The target is a polymerase nucleotidyl transferase domain-containing protein from unclassified Halobacteriales.

Target sequence: MNDRVIRRACEAIDDIAARHALAIERIVVFGSYTREDDDETSDLDVVVVSPDWADETDRYARPIPLLLKWPREELPVPDIVPLTPEEFERRSNEEHDIVRTAVRTGLTVEP

Starting nanobody (both chains are numbered sequentially): QVQLVESGGGSAQPGGSLRLSCAVSGSISSKALLGWFRQAPGKQRELVARIAAGGDGTNYADSVKGRFTISRDNGWNTVYLQSNSLKPEDSAVYYCNVVIRRSVFGRAYEYWGQGTQVTVSS

Predicted structure:
Amino acid sequence: MNDRVIRRACEAIDDIAARHALAIERIVVFGSYTREDDDETSDLDVVVVSPDWADETDRYARPIPLLLKWPREELPVPDIVPLTPEEFERRSNEEHDIVRTAVRTGLTVEP
Amino acid sequence: QVQLVESGGGSAQPGGSLRLSCAVSGSISSKALLGWFRQAPGKQRELVARIAAGGDGTNYADSVKGRFTISRDNGWNTVYLQSNSLKPEDSAVYYCNVVIRRSVFGRAYEYWGQGTQVTVSS
Repeated sequence: MNDRVIRRACEAIDDIAARHALAIERIVVFGSYTREDDDETSDLDVVVVSPDWADETDRYARPIPLLLKWPREELPVPDIVPLTPEEFERRSNEEHDIVRTAVRTGLTVEP
Repeated sequence: QVQLVESGGGSAQPGGSLRLSCAVSGSISSKALLGWFRQAPGKQRELVARIAAGGDGTNYADSVKGRFTISRDNGWNTVYLQSNSLKPEDSAVYYCNVVIRRSVFGRAYEYWGQGTQVTVSS
């Protein structure tokens, strides 16, 4: 498990979000970075939960501030699943939903 | 501890303006988020605007973009919401909110004011 990379990625999300006045309720890191596999080409998969996305229904627009400021030379670029708390609650309880899998098998960081 | 005191609410005509103020007592970190929320009767509380304590970052609800401006006074720890071009649908109780977290591993603390009523005649 790449605890150092995971910690730095969560800190980057928190720092960038704070600078853009975006409240972060929860971060869940999942996928190959949370397993003992050592595949360096593995994606960094992250669920990011923010109540401030309630008015932003275009999910592709939600992570743009995070991705634009991402420290690409220091950290792998994340694949972000950007959810509101309501969407997170619903999807984390849906059978066969990747969000439910992320919660059950991933690493949750509550800011 | 952080305490929040709102002021500046009242009545306005459509197209009018009000300036809401929130006095923030206590120390806040550069990572704090300061903001305004509102709740109309029968509706859920919704974000109006946030401002980063440590920078110029702002975030607005779509319904108020271009009409409302959030700002802060560095000298007195005060947060403002300049509410222009008011509409009847802006009528609500407006709440000041502060979220403080010192690190990604620390707990977040959330503080709310008591609210101030804004009424825009229909």

All structures and binding outcomes here are computed predictions, not measurements.

Is Phe105→Met, in the binder's CDR3, predicted to undermine binding? The phenylalanine rests against target Arg7. Yes, it is, and the starting design remains the parent sequence. The mutant has no reliable modelled pose, perhaps because a flexible methionine cannot replace a broad, rigid ring.

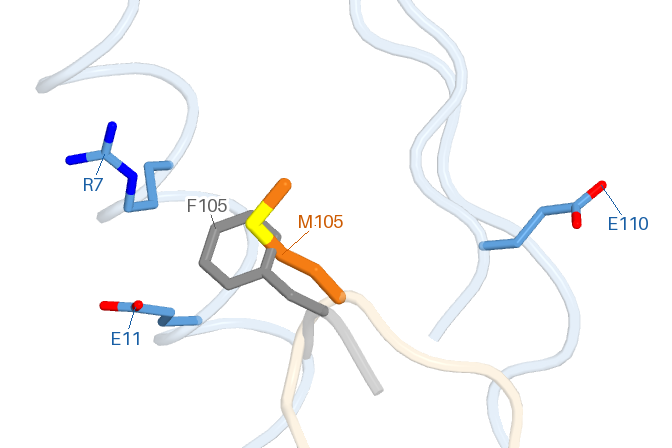
Phe105→Met overlaid on the parent's pose near target Arg7, Glu11 and Glu110, with the old side chain gray, the new one orange and target residues blue. In every panel, a dashed line is a polar contact in that particular model; the text follows the consensus of the predictions, so the two can differ.

How does Arg50→Lys in CDR2 fare? The arginine lies against target Ala21 and forms a salt bridge with target Asp52. Predicted binding is impaired, so the parent stands. No convincing complex emerges, which suggests that charge alone is not enough and that arginine's reach or flat guanidinium group matters.

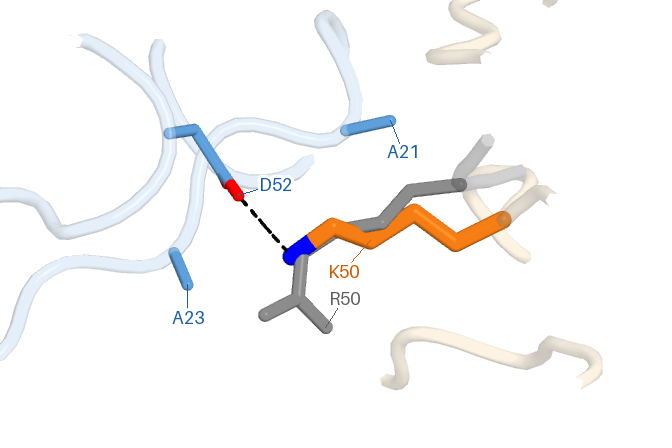
Arg50→Lys with target Ala21, Ala23 and Asp52.

Should Ser103→Asp, at a CDR3 position with no steady target contact, bind more tightly or more loosely? More loosely, by the prediction, and it is dropped. Its placement is uncertain, and the serine's contacts offer no explanation.

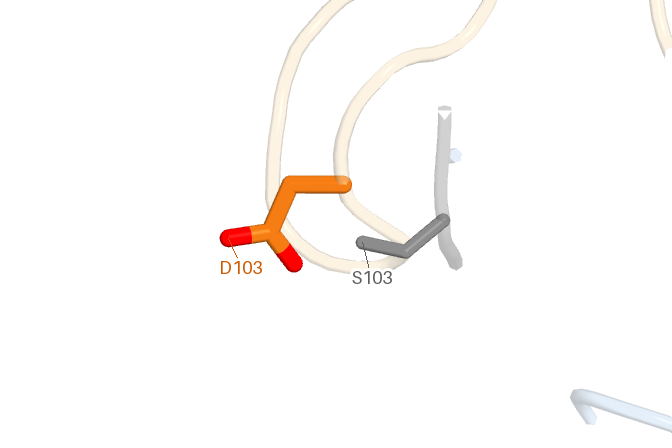
Ser103→Asp overlaid on the parent's pose, with no target residue close enough to draw.

Does Ile51→Tyr weaken the modelled interface? This CDR2 isoleucine only grazes target Ala21. Yes, it does, and the parent is kept. The mutant finds no dependable pose. Position 51 usually faces into a nanobody's fold, so a large ring might disturb the loop.

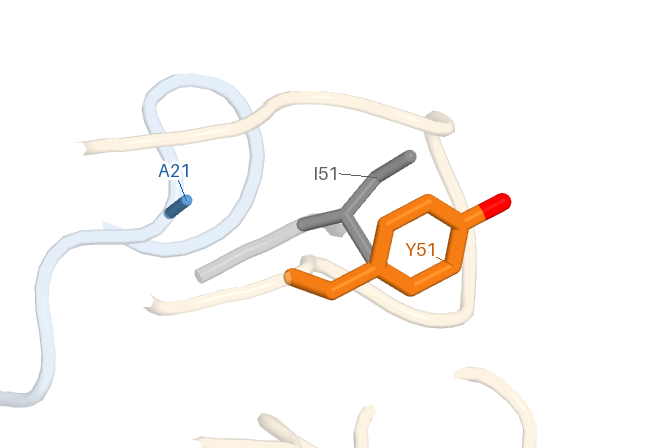
Ile51→Tyr with target Ala21.

What comes of pairing Arg101→Lys with Phe105→Met? In the parent's CDR3, Arg101 forms a salt bridge with target Asp14 and touches target Pro111, while Phe105 meets target Arg7. Predicted binding suffers, and the pair is discarded. The pose is unresolved, but since methionine already hurts alone, this says little about the lysine.

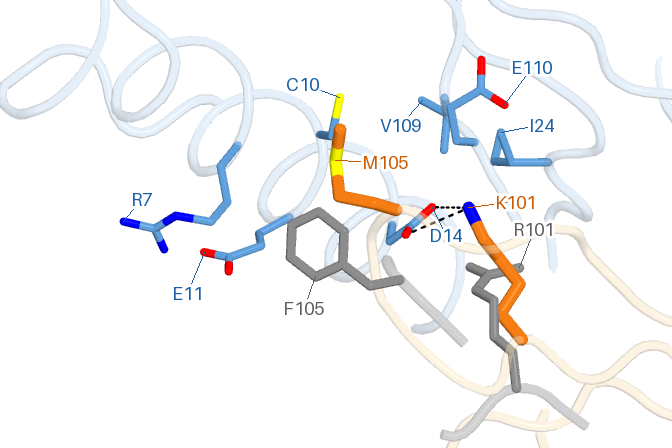
Arg101→Lys and Phe105→Met among target residues including Arg7, Asp14 and Ile24.

Does Arg50→Tyr tighten or loosen the predicted hold? It replaces the side chain that meets target Ala21 and Asp52. It loosens it greatly and is rejected. No trustworthy pose remains, plausibly because tyrosine offers bulk but no positive charge for the aspartate.

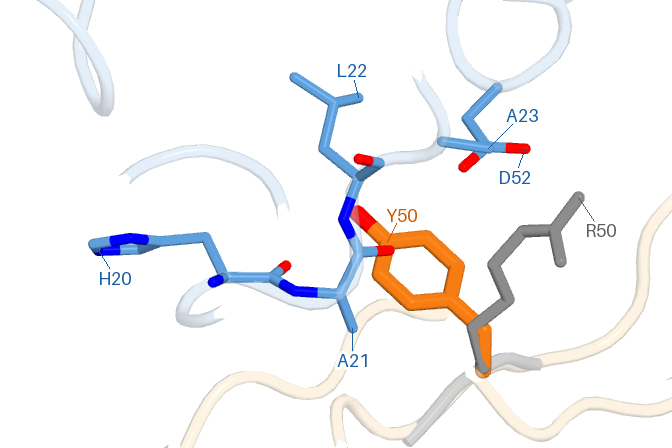
Arg50→Tyr overlaid on the parent's pose near target Ala21, Ala23 and Asp52.

Are Arg50→His and Asn59→Leu together expected to set the design back? Both CDR2 residues touch target Ala21, and the arginine also pairs with target Asp52. Yes, severely, so neither is kept. The complex cannot be modelled with confidence. A short, mostly neutral histidine probably cannot sustain the salt bridge, though the leucine may share the blame.

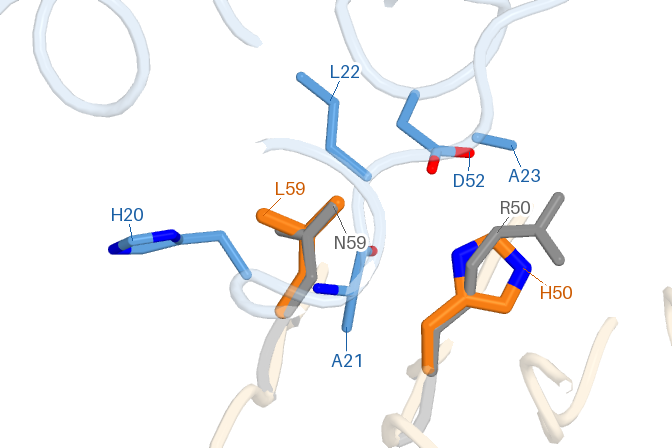
Arg50→His and Asn59→Leu overlaid on the parent's pose near target Ala21 and Asp52.

What is the effect of Val99→Phe? This CDR3 valine makes no consistent contact with the target. Predicted binding improves, and the mutant becomes the parent sequence. The ring reaches target Ala23 and Ile24, apparently filling space that valine leaves empty.

The surroundings shift too. Binder Leu33 now touches target Leu22, and binder Asn59 hydrogen-bonds to the backbone of target Ala21. Binder Lys31 loses its salt bridge to target Asp14, and binder Ala52 leaves target Arg19.

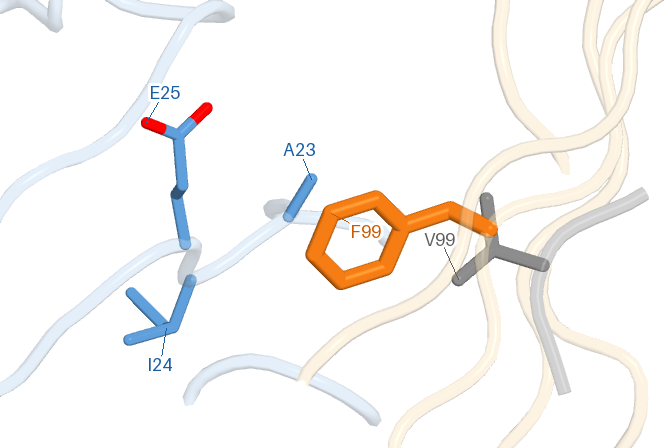
Val99→Phe with target Ala23, Ile24 and Glu25.

Is Arg101→Met a tighter or looser binder than this parent? The arginine now pairs with target Asp14 and hydrogen-bonds to the backbone of target Ile24 and Glu25. It is predicted to be much looser and is set aside. It has no credible pose, likely because methionine supplies neither a charge nor a side-chain hydrogen-bond donor.

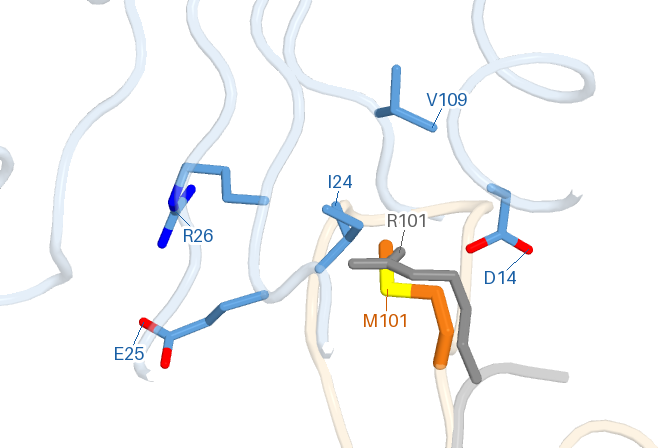
Arg101→Met overlaid on the parent's pose near target Asp14, Ile24 and Glu25.

Do Asn59→His, Ser103→Asp and Arg107→Pro erode what the parent does well? Asn59 hydrogen-bonds to target Ala21, Ser103 has no steady partner, and Arg107 in CDR3 leans on target Pro111. No, they build on it in the prediction, and all three carry forward.

His59 lies against target Asp52 and hydrogen-bonds to its backbone, Asp103 forms a salt bridge with target Arg7, and Pro107 just brushes target Glu110. Binder Val104 trades target Val109 for Asp14, and binder Phe105 gains target Cys10. Proline may stiffen the loop in a shape that lets the aspartate, unhelpful alone in the starting design, find its partner. No single substitution can be given the credit.

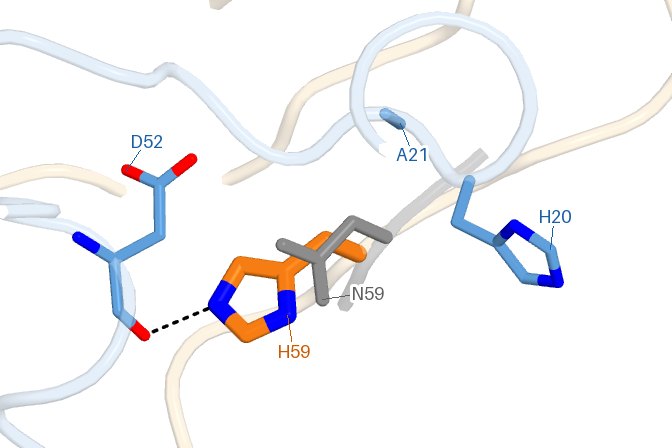
Asn59→His with target His20, Ala21 and Asp52.

How does Arg101→Lys do on its own? In this parent, the arginine pairs with target Asp14 and hydrogen-bonds to the backbone of target Ile24. Predicted binding improves, and the lysine joins the parent sequence. It keeps both interactions, so the contacts do not explain the gain, though its smaller tip may fit more easily.

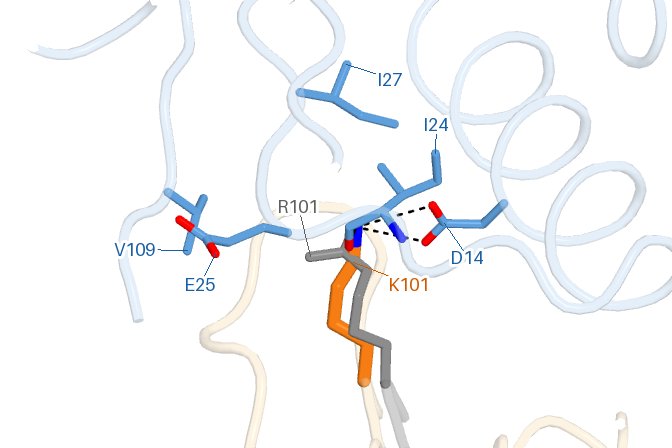
Arg101→Lys with target residues including Asp14 and Ile24.

Would Phe105→Leu with Gly106→Pro strengthen or weaken binding? The ring now nestles among target Arg7, Cys10, Val29 and Val109, while the glycine skims that same Val109. Predicted binding is far weaker, and both are dropped. The mutant cannot be placed reliably. Leucine may underfill the site, or proline may forbid a turn that glycine allows.

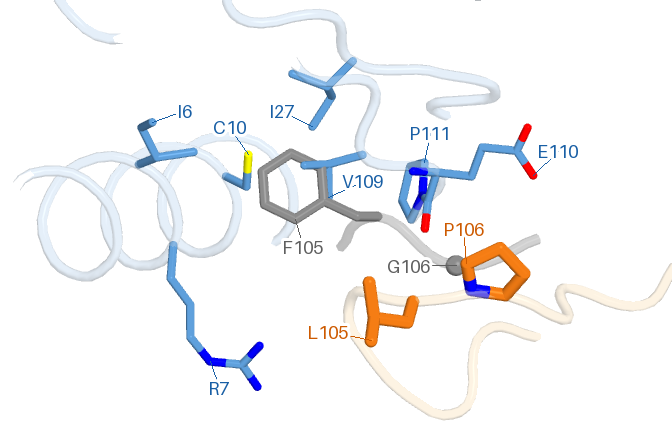
Phe105→Leu and Gly106→Pro with target residues including Arg7, Cys10 and Val109.

Do Arg50→Val, Ala52→Ile and Val104→Phe compromise the modelled complex? Binder Arg50 meets target Ala21, Ala23 and Asp52, binder Ala52 lightly touches target Ala18 and Ala21, and binder Val104 sits against target Cys10 and Glu11. Yes, badly, and the parent is unchanged. No clear pose survives. Losing the arginine's salt bridge could be enough, although the bulkier residues at 52 and 104 may also crowd the interface.

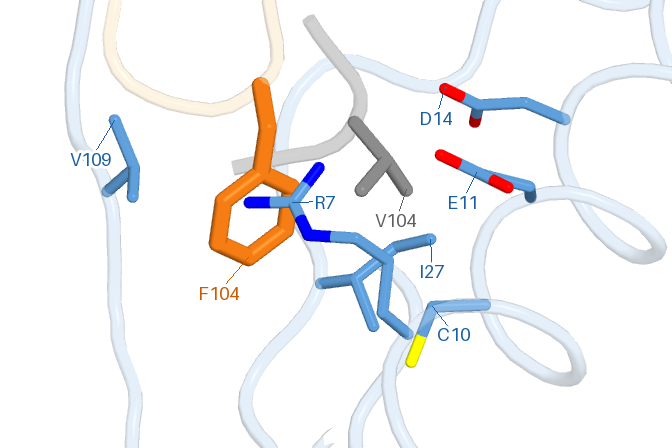
Val104→Phe overlaid on the parent's pose near target Cys10, Glu11 and Asp14.

What happens with Lys101→Met? The lysine links target Asp14 and the backbone of target Ile24. Predicted binding is heavily impaired, so lysine stays. Methionine again leaves the pose in doubt, supporting the inference that this site needs a positive, hydrogen-bonding tip as well as a long chain.

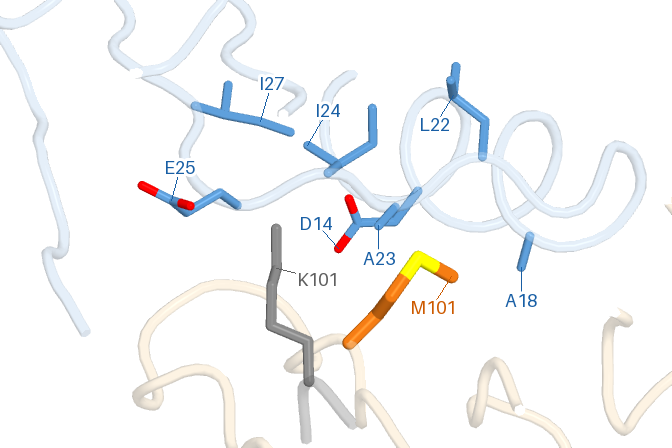
Lys101→Met overlaid on the parent's pose near target residues including Asp14 and Ile24.

Does Val104→Ile bind more tightly or more loosely? The valine rests on target Cys10 and Glu11, along a helix. Far more loosely, the prediction says, and it is not kept. Isoleucine touches target Cys10 and Asp14, but the salt bridge between binder Asp103 and target Arg7 disappears. One extra carbon may be enough to nudge the loop out of place.

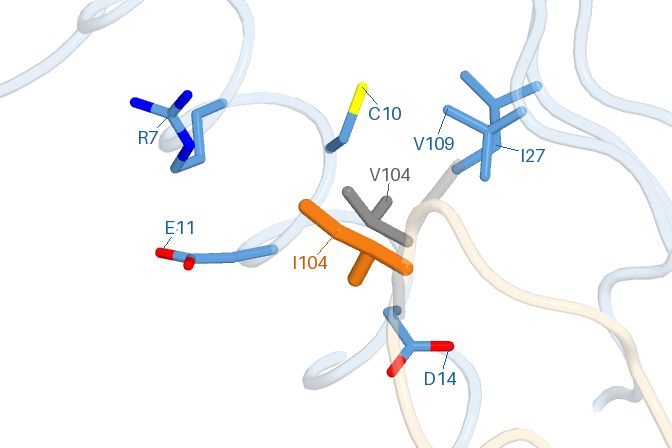
Val104→Ile with target residues including Arg7, Cys10, Glu11 and Asp14.

Are the binder's Tyr109→Glu and Glu110→Asn predicted to cost it anything? Neither CDR3 residue has a steady target contact. No, they improve on the parent and are adopted. The new side chains make no steady contact either, but binder Ala108 now meets target Glu25. The benefit may come indirectly through loop shape, and it cannot be assigned to either substitution.

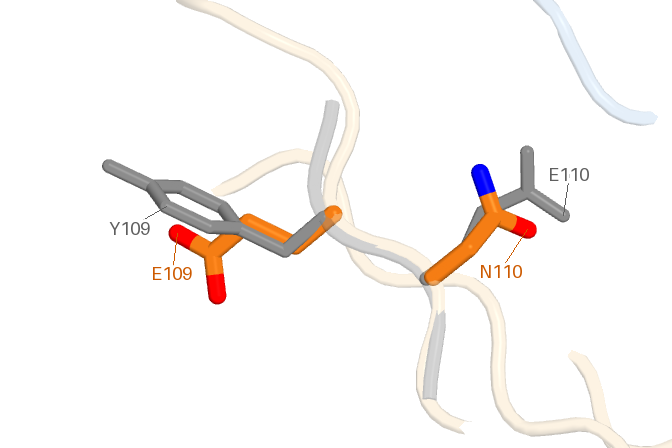
Tyr109→Glu and Glu110→Asn, with no target residue close enough to draw.

This mutant is the best design overall, with a confidently modelled interface and far better predicted binding than the start. It carries Asn59→His, Val99→Phe, Arg101→Lys, Ser103→Asp, Arg107→Pro, Tyr109→Glu and Glu110→Asn.

Final sequence: QVQLVESGGGSAQPGGSLRLSCAVSGSISSKALLGWFRQAPGKQRELVARIAAGGDGTHYADSVKGRFTISRDNGWNTVYLQSNSLKPEDSAVYYCNVFIKRDVFGPAENYWGQGTQVTVSS

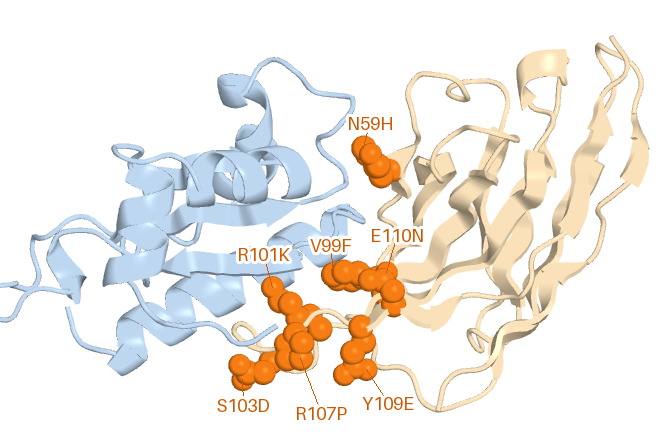
The whole final complex, with the target pale blue, the binder pale orange and side chains that differ from the start as orange spheres.

The predictions favor a binder that matches the target's charges at specific points. These are arginine at 50 for target Asp52, a positive residue at 101, preferably lysine, for target Asp14 and the Ile24 backbone, and, in the final loop, aspartate at 103 for target Arg7. Binder Lys31 also pairs with target Asp15, though it is never varied.

Around these, the models favor closely fitted packing. Binder Phe99 and Leu33 cover target Ala23, binder His59 meets target Ala21 and Asp52, and a compact valine at 104 suits the target helix at Cys10. Phenylalanine at 105 fills the site formed by target Arg7, Cys10, Ile27, Val29 and Val109.

The predictions argue against replacing Arg50, removing the charge at 101, giving up the ring at 105, or adding bulk at 51 or 104. They also suggest that CDR3 residues with little target contact can matter, and that a substitution that disappoints in one sequence may deserve another try in a different one.